# Fitting a helical minibinder to the strands and loops of a bacterial enzyme

An aspartate, followed in its chain by two leucines, placed a negative charge beside nonpolar side chains on a strand of the bifunctional enoyl-CoA hydratase/phosphate acetyltransferase from Comamonadaceae. Together with the neighboring strands and loops, it formed the target site for a 79-residue minibinder.

Target sequence: MADFEAAALAPVGPGYRFSRSHTFDEAQVRAFALAAGDENPLHHDAAFARGTRFGGLIASATHTTSLLMGLTASHFATKGKVLGMNFSVDLLRPVRASETVLIEWGVTSMAAHSKGGCVLELQGAIKSADDRTSVLAQGTVLFTPAS

Starting binder sequence: MSKKPIDLDFLLKDAKTAEERLEKMREKIEEMKENGSSQNNFNKVFTKLAELKSSSPSLKDEFEELRKEAVEEYRKQNQ

Co-folded model of the target and the binder:
Amino acid sequence: MADFEAAALAPVGPGYRFSRSHTFDEAQVRAFALAAGDENPLHHDAAFARGTRFGGLIASATHTTSLLMGLTASHFATKGKVLGMNFSVDLLRPVRASETVLIEWGVTSMAAHSKGGCVLELQGAIKSADDRTSVLAQGTVLFTPAS
Amino acid sequence: MSKKPIDLDFLLKDAKTAEERLEKMREKIEEMKENGSSQNNFNKVFTKLAELKSSSPSLKDEFEELRKEAVEEYRKQNQ
Repeated sequence: MADFEAAALAPVGPGYRFSRSHTFDEAQVRAFALAAGDENPLHHDAAFARGTRFGGLIASATHTTSLLMGLTASHFATKGKVLGMNFSVDLLRPVRASETVLIEWGVTSMAAHSKGGCVLELQGAIKSADDRTSVLAQGTVLFTPAS
Repeated sequence: MSKKPIDLDFLLKDAKTAEERLEKMREKIEEMKENGSSQNNFNKVFTKLAELKSSSPSLKDEFEELRKEAVEEYRKQNQ
């Protein structure tokens, strides 16, 4: 408790945001879906996907969700120790295998944890270039800043 | 009908309780259901509801239900 009072303007508290751009391609989409055990032909078979309303391959939900979760891990690991506690997602729009997206998170609350560090609540999204939200996410991580 | 960017801080400036903020956000979402709204406006609503849920623990479930309602409306308008 005392450490967080002394750091009253903690850099990762509410309002803190971070993001990363990611560009998909068909090879990534196929490889990730295969590794995730997702055999839906929308992620593997370009001819099949071309015949659908999507007009081509789309990234699997396992892929987009993993990029969201991975960004929290990669970002906070540079600042201390981080453990994921809970993630949930809403899958709103497909992500095309040729798309560049913005993956973003914002901290909505920060509370001291009884065993040290802090619990961060996060709201995240994957947004297309036209600012449409393809994936909306909520997350909870335990973060212990590096001393 | 095209709508200008919404200003949720202005909408909520006179709401003194979490209950008042919940009602104002509910009214805004109902307006967006009736009139449609932009991607940017939905993004603002998603962010604000997440913030209010986090800062209003006594109404956490109510803000989450409202967030789900906004998500469903976004799906309908972006089919």

All structures and binding changes described here were predicted by computation, not observed in experiments.

In the starting model, binder helix 3 ran from the target's Asp131–Thr133 loop across to its Thr108, while binder helix 4 lay against target Asp90, Leu92 and Gln138. Each mutant was made from, and compared with, the best design up to that point, called the parent. Mutations were carried forward only when the mutant improved on its parent.

## Polar contacts along helix 3

The first mutation changed binder Asn43 to His. The asparagine had formed hydrogen bonds with target Asp131, including its backbone, and with target Thr133. Taken alone, the His43 mutant was predicted to bind less tightly than the parent. The histidine rested against target Lys127 and made none of the old hydrogen bonds. In this parent, the new packing apparently did not repay the loss of the polar network.

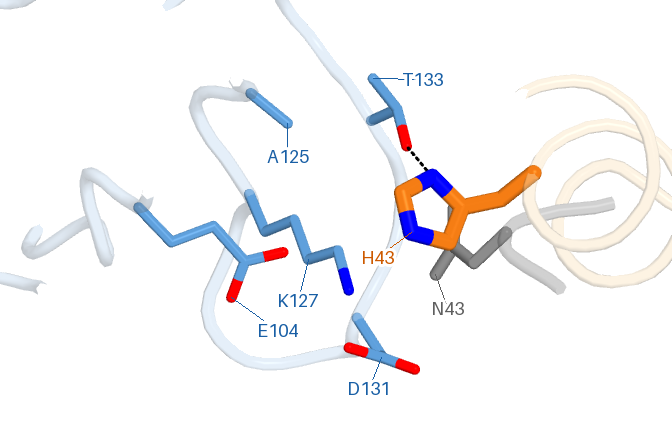
Binder Asn43 to His, with the old side chain in gray, the new one in orange, and target residues including Lys127, Asp131 and Thr133 in blue. The close-ups each come from a single predicted structure, whose polar contacts are dashed; the description keeps to bonds found in a majority of the models.

Farther along the helix, binder Lys53, which donated a hydrogen bond to target Gln138, was changed to Ser. Against the target, this made for a worse binder in the model. Ser53 had no lasting partner, probably because its hydroxyl lay too close to the helix to span the gap that lysine had crossed.

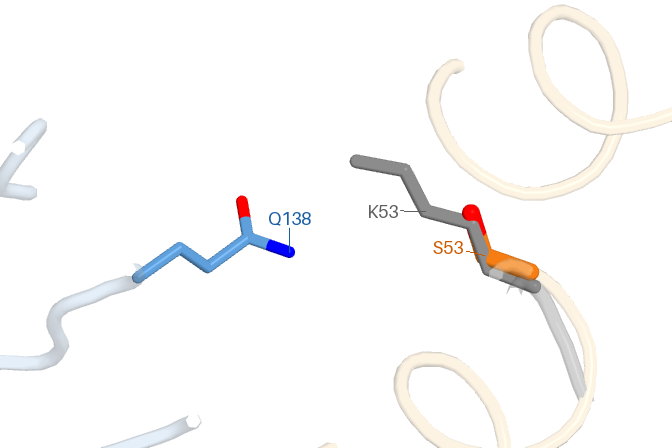
Binder Lys53 to Ser, shown with target Gln138.

## Helix 4 over the target strands

Binder Arg67 was changed to Thr. The arginine had formed a salt bridge with target Asp90 and lain against target Gln138. All told, the Thr67 mutant was predicted to bind far more weakly. It could not be placed reliably on the target, so its contacts were unknown. Threonine probably lacked the reach to cover this part of the strands, and it is also a relatively poor helix former.

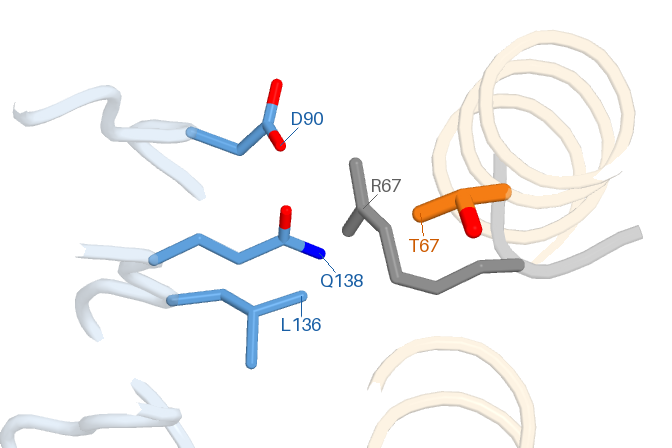
Binder Arg67 to Thr, shown with target Asp90, Leu136 and Gln138.

The next mutant combined Arg67 to Tyr with Ser58 to Glu. It replaced the same salt-bridging arginine, along with a binder loop serine that had no regular contact with the target. Taken together, the mutations were predicted to tighten binding, and both passed into a new parent. Tyr67 hydrogen-bonded to target Gln123 and packed against both that residue and target Gln138, while Glu58 stayed out of the interface. A broad ring tipped with a hydroxyl suits a surface of glutamines, so the tyrosine was the likelier cause, although its effect was not isolated.

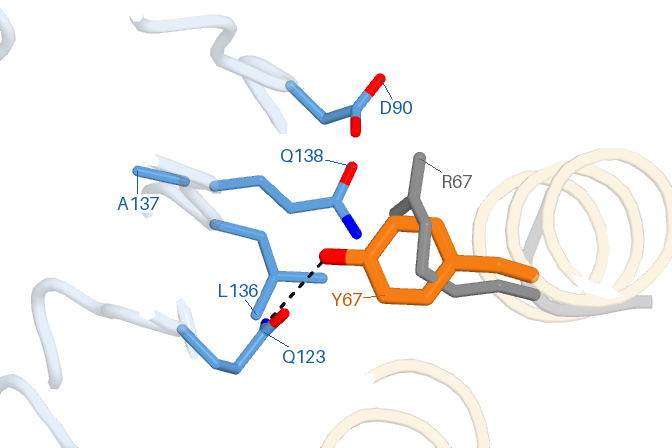
Binder Arg67 to Tyr, shown with target Asp90, Gln123, Leu136 and Gln138.

Binder Tyr67, seated on those glutamines, was then returned to Arg, and Glu64, which only grazed target Gln138, became Asp. The pair made for a poorer predicted binder. Arg67 regained its salt bridge with target Asp90, packed against target Leu136 and Gln138, and hydrogen-bonded to the latter. Asp64 remained marginal, while binder Phe46 and Val71 gained contacts with target Gln123 and Leu92, respectively. These contacts did not explain the decline. It was consistent with a preference for tyrosine at position 67, but aspartate's low helix propensity may also have contributed.

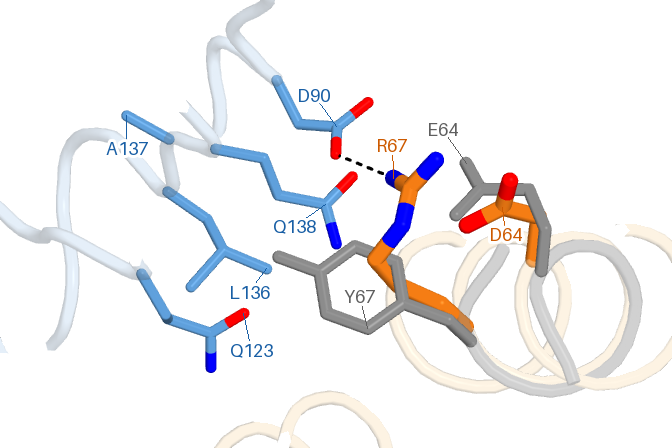
Binder Tyr67 to Arg and Glu64 to Asp, shown with target Asp90, Gln123, Leu136 and Gln138.

## The two ends of helix 3

Binder Asn43 to Asp was paired with Glu51 to Leu. In this parent the asparagine hydrogen-bonded only to target Thr133, and the glutamate leaned on target Thr108. Overall, the mutant was computed to bind more weakly. Asp43 kept the hydrogen bond and added a salt bridge to target Lys127, Leu51 still touched Thr108, and binder Arg75 paired with target Asp90. The loss was not evident from the contacts, although a salt bridge can fail to repay the cost of stripping water from its charges.

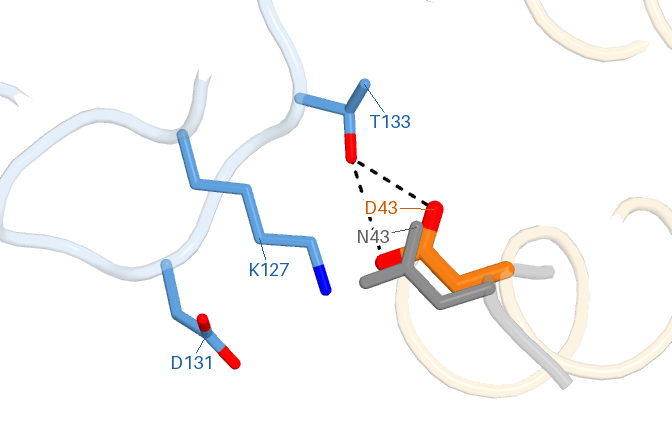
Binder Asn43 to Asp, shown with target Lys127, Asp131 and Thr133.

Another mutant changed binder Gln39 to Lys and Lys53 to His. The glutamine had packed against target Arg132, while the lysine by now only brushed target Gln138. As a pair, these mutations were expected to loosen binding greatly, and no dependable arrangement of the complex emerged. Repulsion between Lys39 and target Arg132 was a plausible cause, but it could not be separated from the loss of lysine at position 53, which had been costly before.

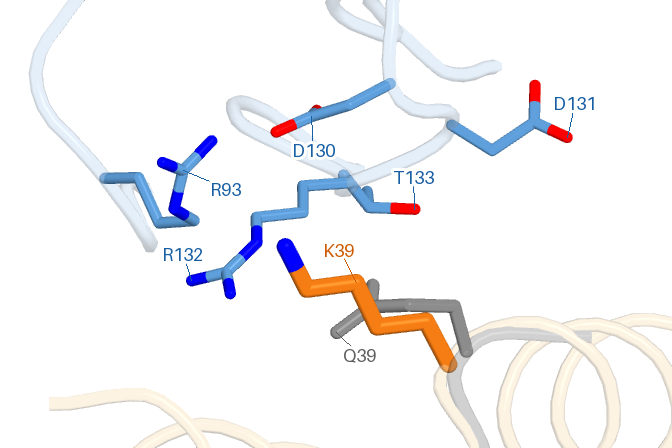
Binder Gln39 to Lys, laid onto the parent's pose near target Arg93, Asp131, Arg132 and Thr133.

## The two ends of helix 4

Binder Tyr74 to Leu and Arg75 to Val were introduced together. Both original residues had packed against target Leu92, and each had hydrogen-bonded to the target backbone, the tyrosine at Thr133 and the arginine at Leu91. Against the target, the combination made for a much worse predicted binder, whose position on the site was uncertain. Neither new side chain could form a hydrogen bond, which may have released this end of the helix, but the share of each mutation was unresolved.

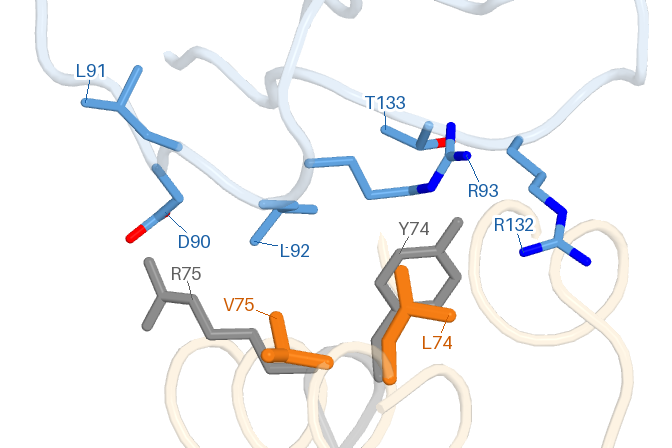
Binder Tyr74 to Leu and Arg75 to Val, laid onto the parent's pose near target Asp90, Leu91, Leu92 and Thr133.

Binder Arg75, with its contacts to target Leu91 and Leu92, was next changed to Lys. All told, the Lys75 mutant bound more weakly in the model. Lysine preserved the positive charge and the packing against Leu92 but lost the hydrogen bond to the Leu91 backbone. Charge alone therefore seemed insufficient, and arginine's greater length and flat guanidinium group probably served better in reaching the backbone.

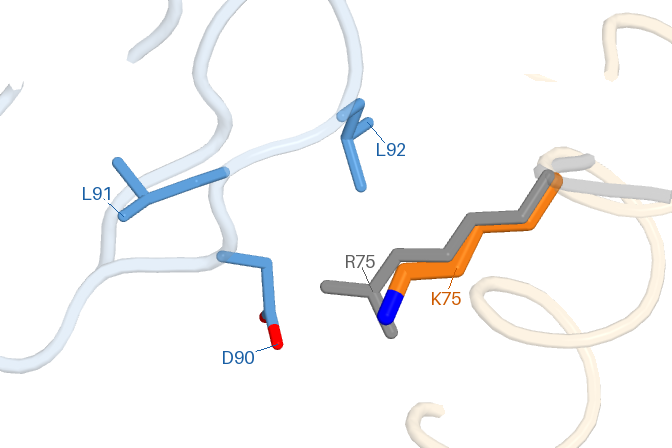
Binder Arg75 to Lys, shown with target Asp90, Leu91 and Leu92.

Near the start of helix 4, binder Asp61, which had no persistent target partner, became Pro. On its own, this mutant was expected to bind about as tightly as the parent, and it was not kept. Pro61 also stayed clear of the target. Proline disrupts the middle of a helix but is often accepted in the first turn, which may explain the tolerance.

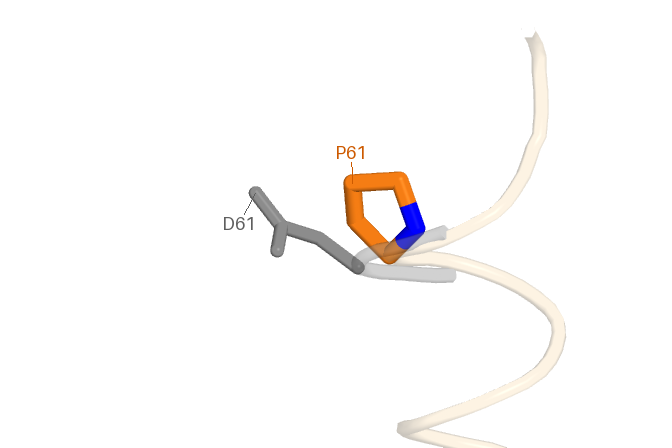
Binder Asp61 to Pro, with no target residue near enough to be drawn.

Binder Tyr74, which touched target Leu92 and Thr133 and hydrogen-bonded to the Thr133 backbone, was changed to Ile. This made for a better binder by prediction, and the mutant became the parent. Ile74 packed only against Leu92, but contacts along helix 3 changed as well. Binder Asn40 engaged target Asp131 and binder Phe46 met target Gln123, while binder Ala50 and Ser54 left target Gln123 and Thr108, respectively. A compact nonpolar side chain may have let the binder settle more favorably. The tyrosine's hydrogen bond was evidently dispensable, which cast suspicion on Val75 in the earlier double mutant, although leucine and isoleucine need not behave alike.

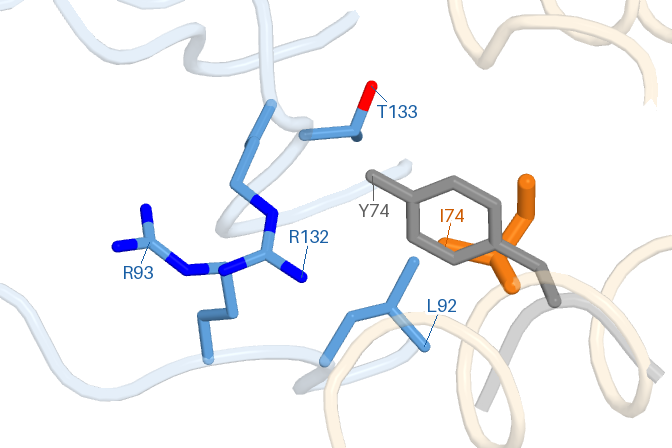
Binder Tyr74 to Ile, shown with target Leu92, Arg93, Arg132 and Thr133.

Binder Arg75 to Glu was then combined with Lys53 to Ile. In the new parent, the arginine formed a salt bridge with target Asp90 besides its contacts with Leu91 and Leu92, and the lysine scarcely reached target Gln138. In sum, the mutant was computed to bind far more weakly, and it had no trustworthy placement on the target. Glutamate could not donate the hydrogen bond to the backbone and was probably repelled by Asp90, though Ile53 may have added to the damage.

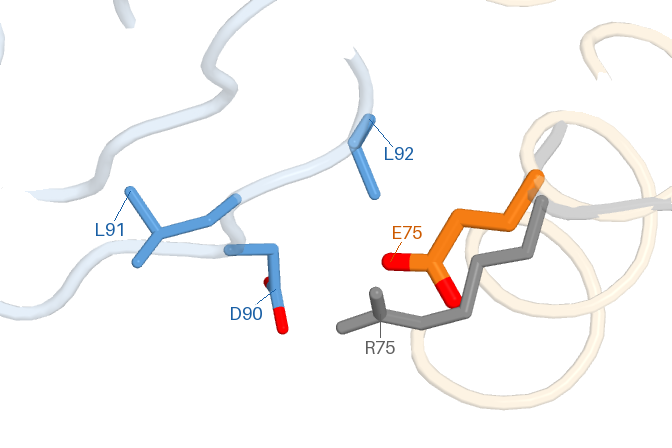
Binder Arg75 to Glu, laid onto the parent's pose near target Asp90, Leu91 and Leu92.

## Helix 3 and the margins of the interface

Binder Val45 to Leu accompanied Glu51 to Phe. The valine had lain outside the interface, and the glutamate against target Thr108. Taken together, these mutations were predicted to leave binding much less tight. Leu45 found no partner, while Phe51 touched target Pro14 and Thr108. Nearby, binder Ala50, Lys53 and Ser54 gained contacts, but binder Gln39 and Asn40 lost hydrogen bonds to the target's Asp131–Thr133 loop, and binder Phe46 left target Gln123. The bulky ring may have tipped helix 3 away from that loop, or Leu45 may have disturbed the binder's own packing.

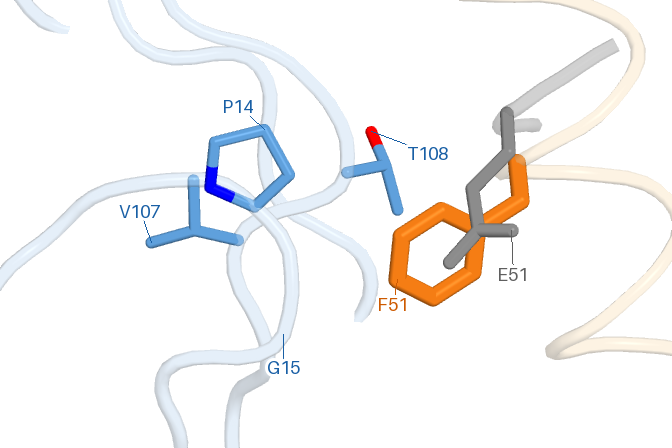
Binder Glu51 to Phe, shown with target Pro14, Gly15, Val107 and Thr108.

Binder Asn43 to His then recurred, this time with Asn35 to Glu in helix 2. Asn43 had hydrogen-bonded to target Thr133, whereas Asn35 had no stable target contact. Against the target, the pair made for a better modelled binder, and both mutations were kept. His43 retained the hydrogen bond and packed against target Lys127 and Thr133, and binder Gln39 and Asn78 gained hydrogen bonds to that threonine. Unlike in the starting design, position 43 had no bonds to target Asp131 to surrender, which might explain the different result. Glu35 made no lasting contact, but an indirect contribution could not be excluded.

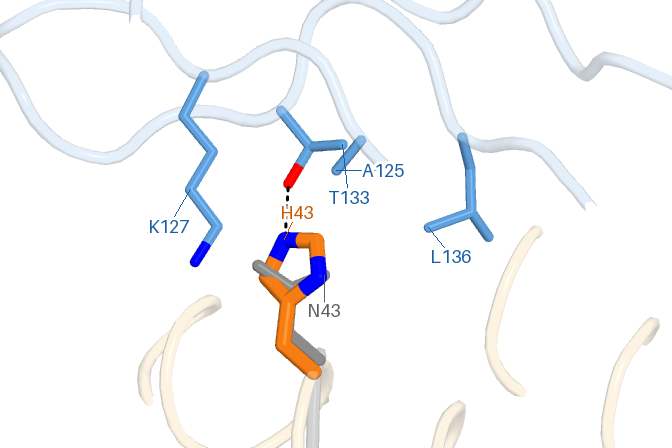
Binder Asn43 to His, shown with target Ala125, Lys127, Thr133 and Leu136.

Binder His43, lying against target Lys127 and Thr133, was returned to Asn, while Glu64, at the fringe of target Gln138, became Gln. All told, this mutant was predicted to bind more weakly. Asn43 kept the hydrogen bond to Thr133 but not the ring's packing, and binder Tyr67 lost touch with target Leu136. New hydrogen bonds, from Gln64 to target Gln138 and from binder Asn40 to target Lys127, apparently did not compensate. The result supported histidine in this setting, though again a second mutation prevented a firm assignment.

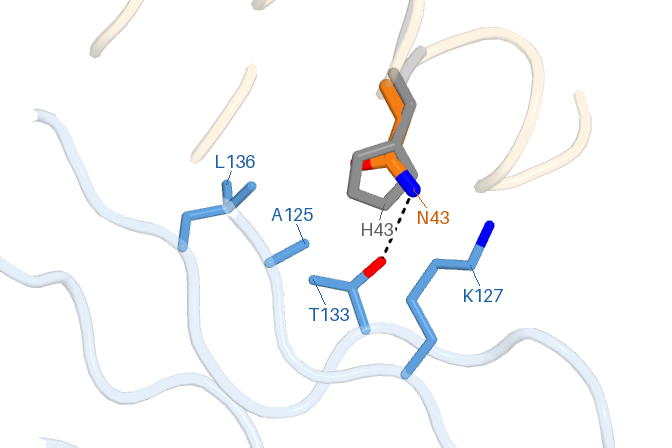
Binder His43 to Asn, shown with target Ala125, Lys127, Thr133 and Leu136.

Binder Lys3 to Arg, in a loop, was paired with Phe63 to Tyr, in helix 4. Neither original residue had engaged the target consistently. The mutant was expected to bind about as tightly as the parent, which was therefore retained. The new side chains also stayed out of the interface, and such conservative exchanges presumably left the binding face undisturbed.

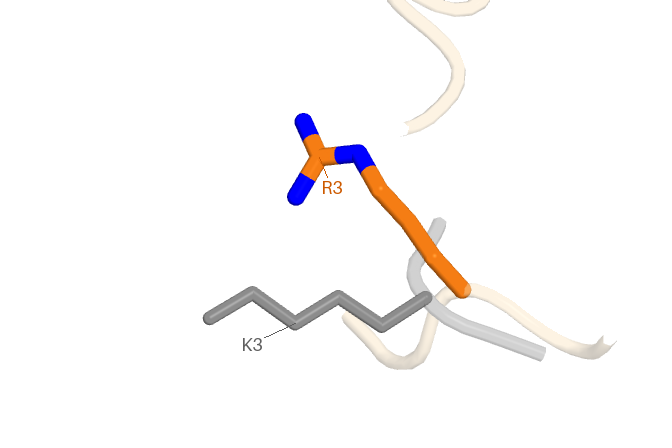
Binder Lys3 to Arg, with no target residue near enough to be drawn.

## The interface as a whole

The best design carried Asn35 to Glu, Asn43 to His, Ser58 to Glu, Arg67 to Tyr and Tyr74 to Ile. It was predicted to bind far better than the starting design, and its interface was modelled with confidence.

Final binder sequence: MSKKPIDLDFLLKDAKTAEERLEKMREKIEEMKEEGSSQNNFHKVFTKLAELKSSSPELKDEFEELYKEAVEEIRKQNQ

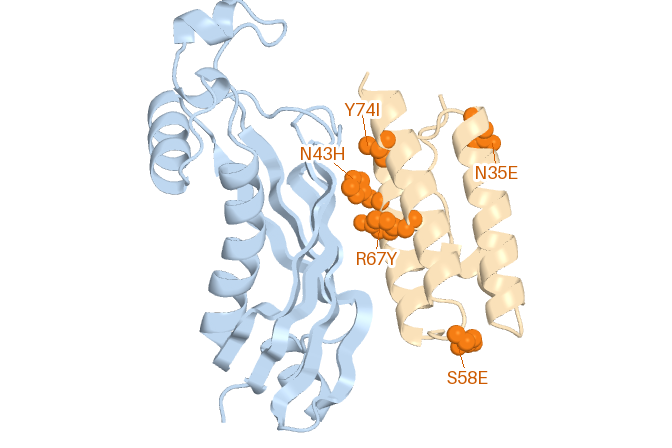
The whole final complex, with the target in pale blue, the binder in pale orange and the side chains that differ from the start as orange spheres.

On binder helix 4, the predictions favored a large side chain at position 67, with tyrosine covering target Gln123, Leu136 and Gln138 in the best design. They also favored a compact, nonpolar isoleucine at 74 against target Leu92, and arginine at 75 to reach the backbone of target Leu91. Binder Val71 rested on target Asp90, which needed no salt bridge in the final model, and binder Gln77 and Asn78 added hydrogen bonds to the target loops.

On binder helix 3, the favored design presented neutral polar residues, Gln39, Asn40 and His43, to the target's Asp131–Thr133 loop, although histidine was favored only in the company of other mutations. Binder Phe46 supplied an aromatic surface for target Gln123 and Leu136, and binder Ala50 and Glu51 met target Thr108.

The predictions disfavored short side chains at binder positions 53 and 67 in the starting design, and even lysine in place of Arg75. Double mutants gave less certain warnings against a positive charge at 39, a negative charge at 43 or 75, and a bulky nonpolar residue at 51. Several mutants gained salt bridges or hydrogen bonds yet lost predicted affinity, so a new contact had to be judged alongside the fit of both helices.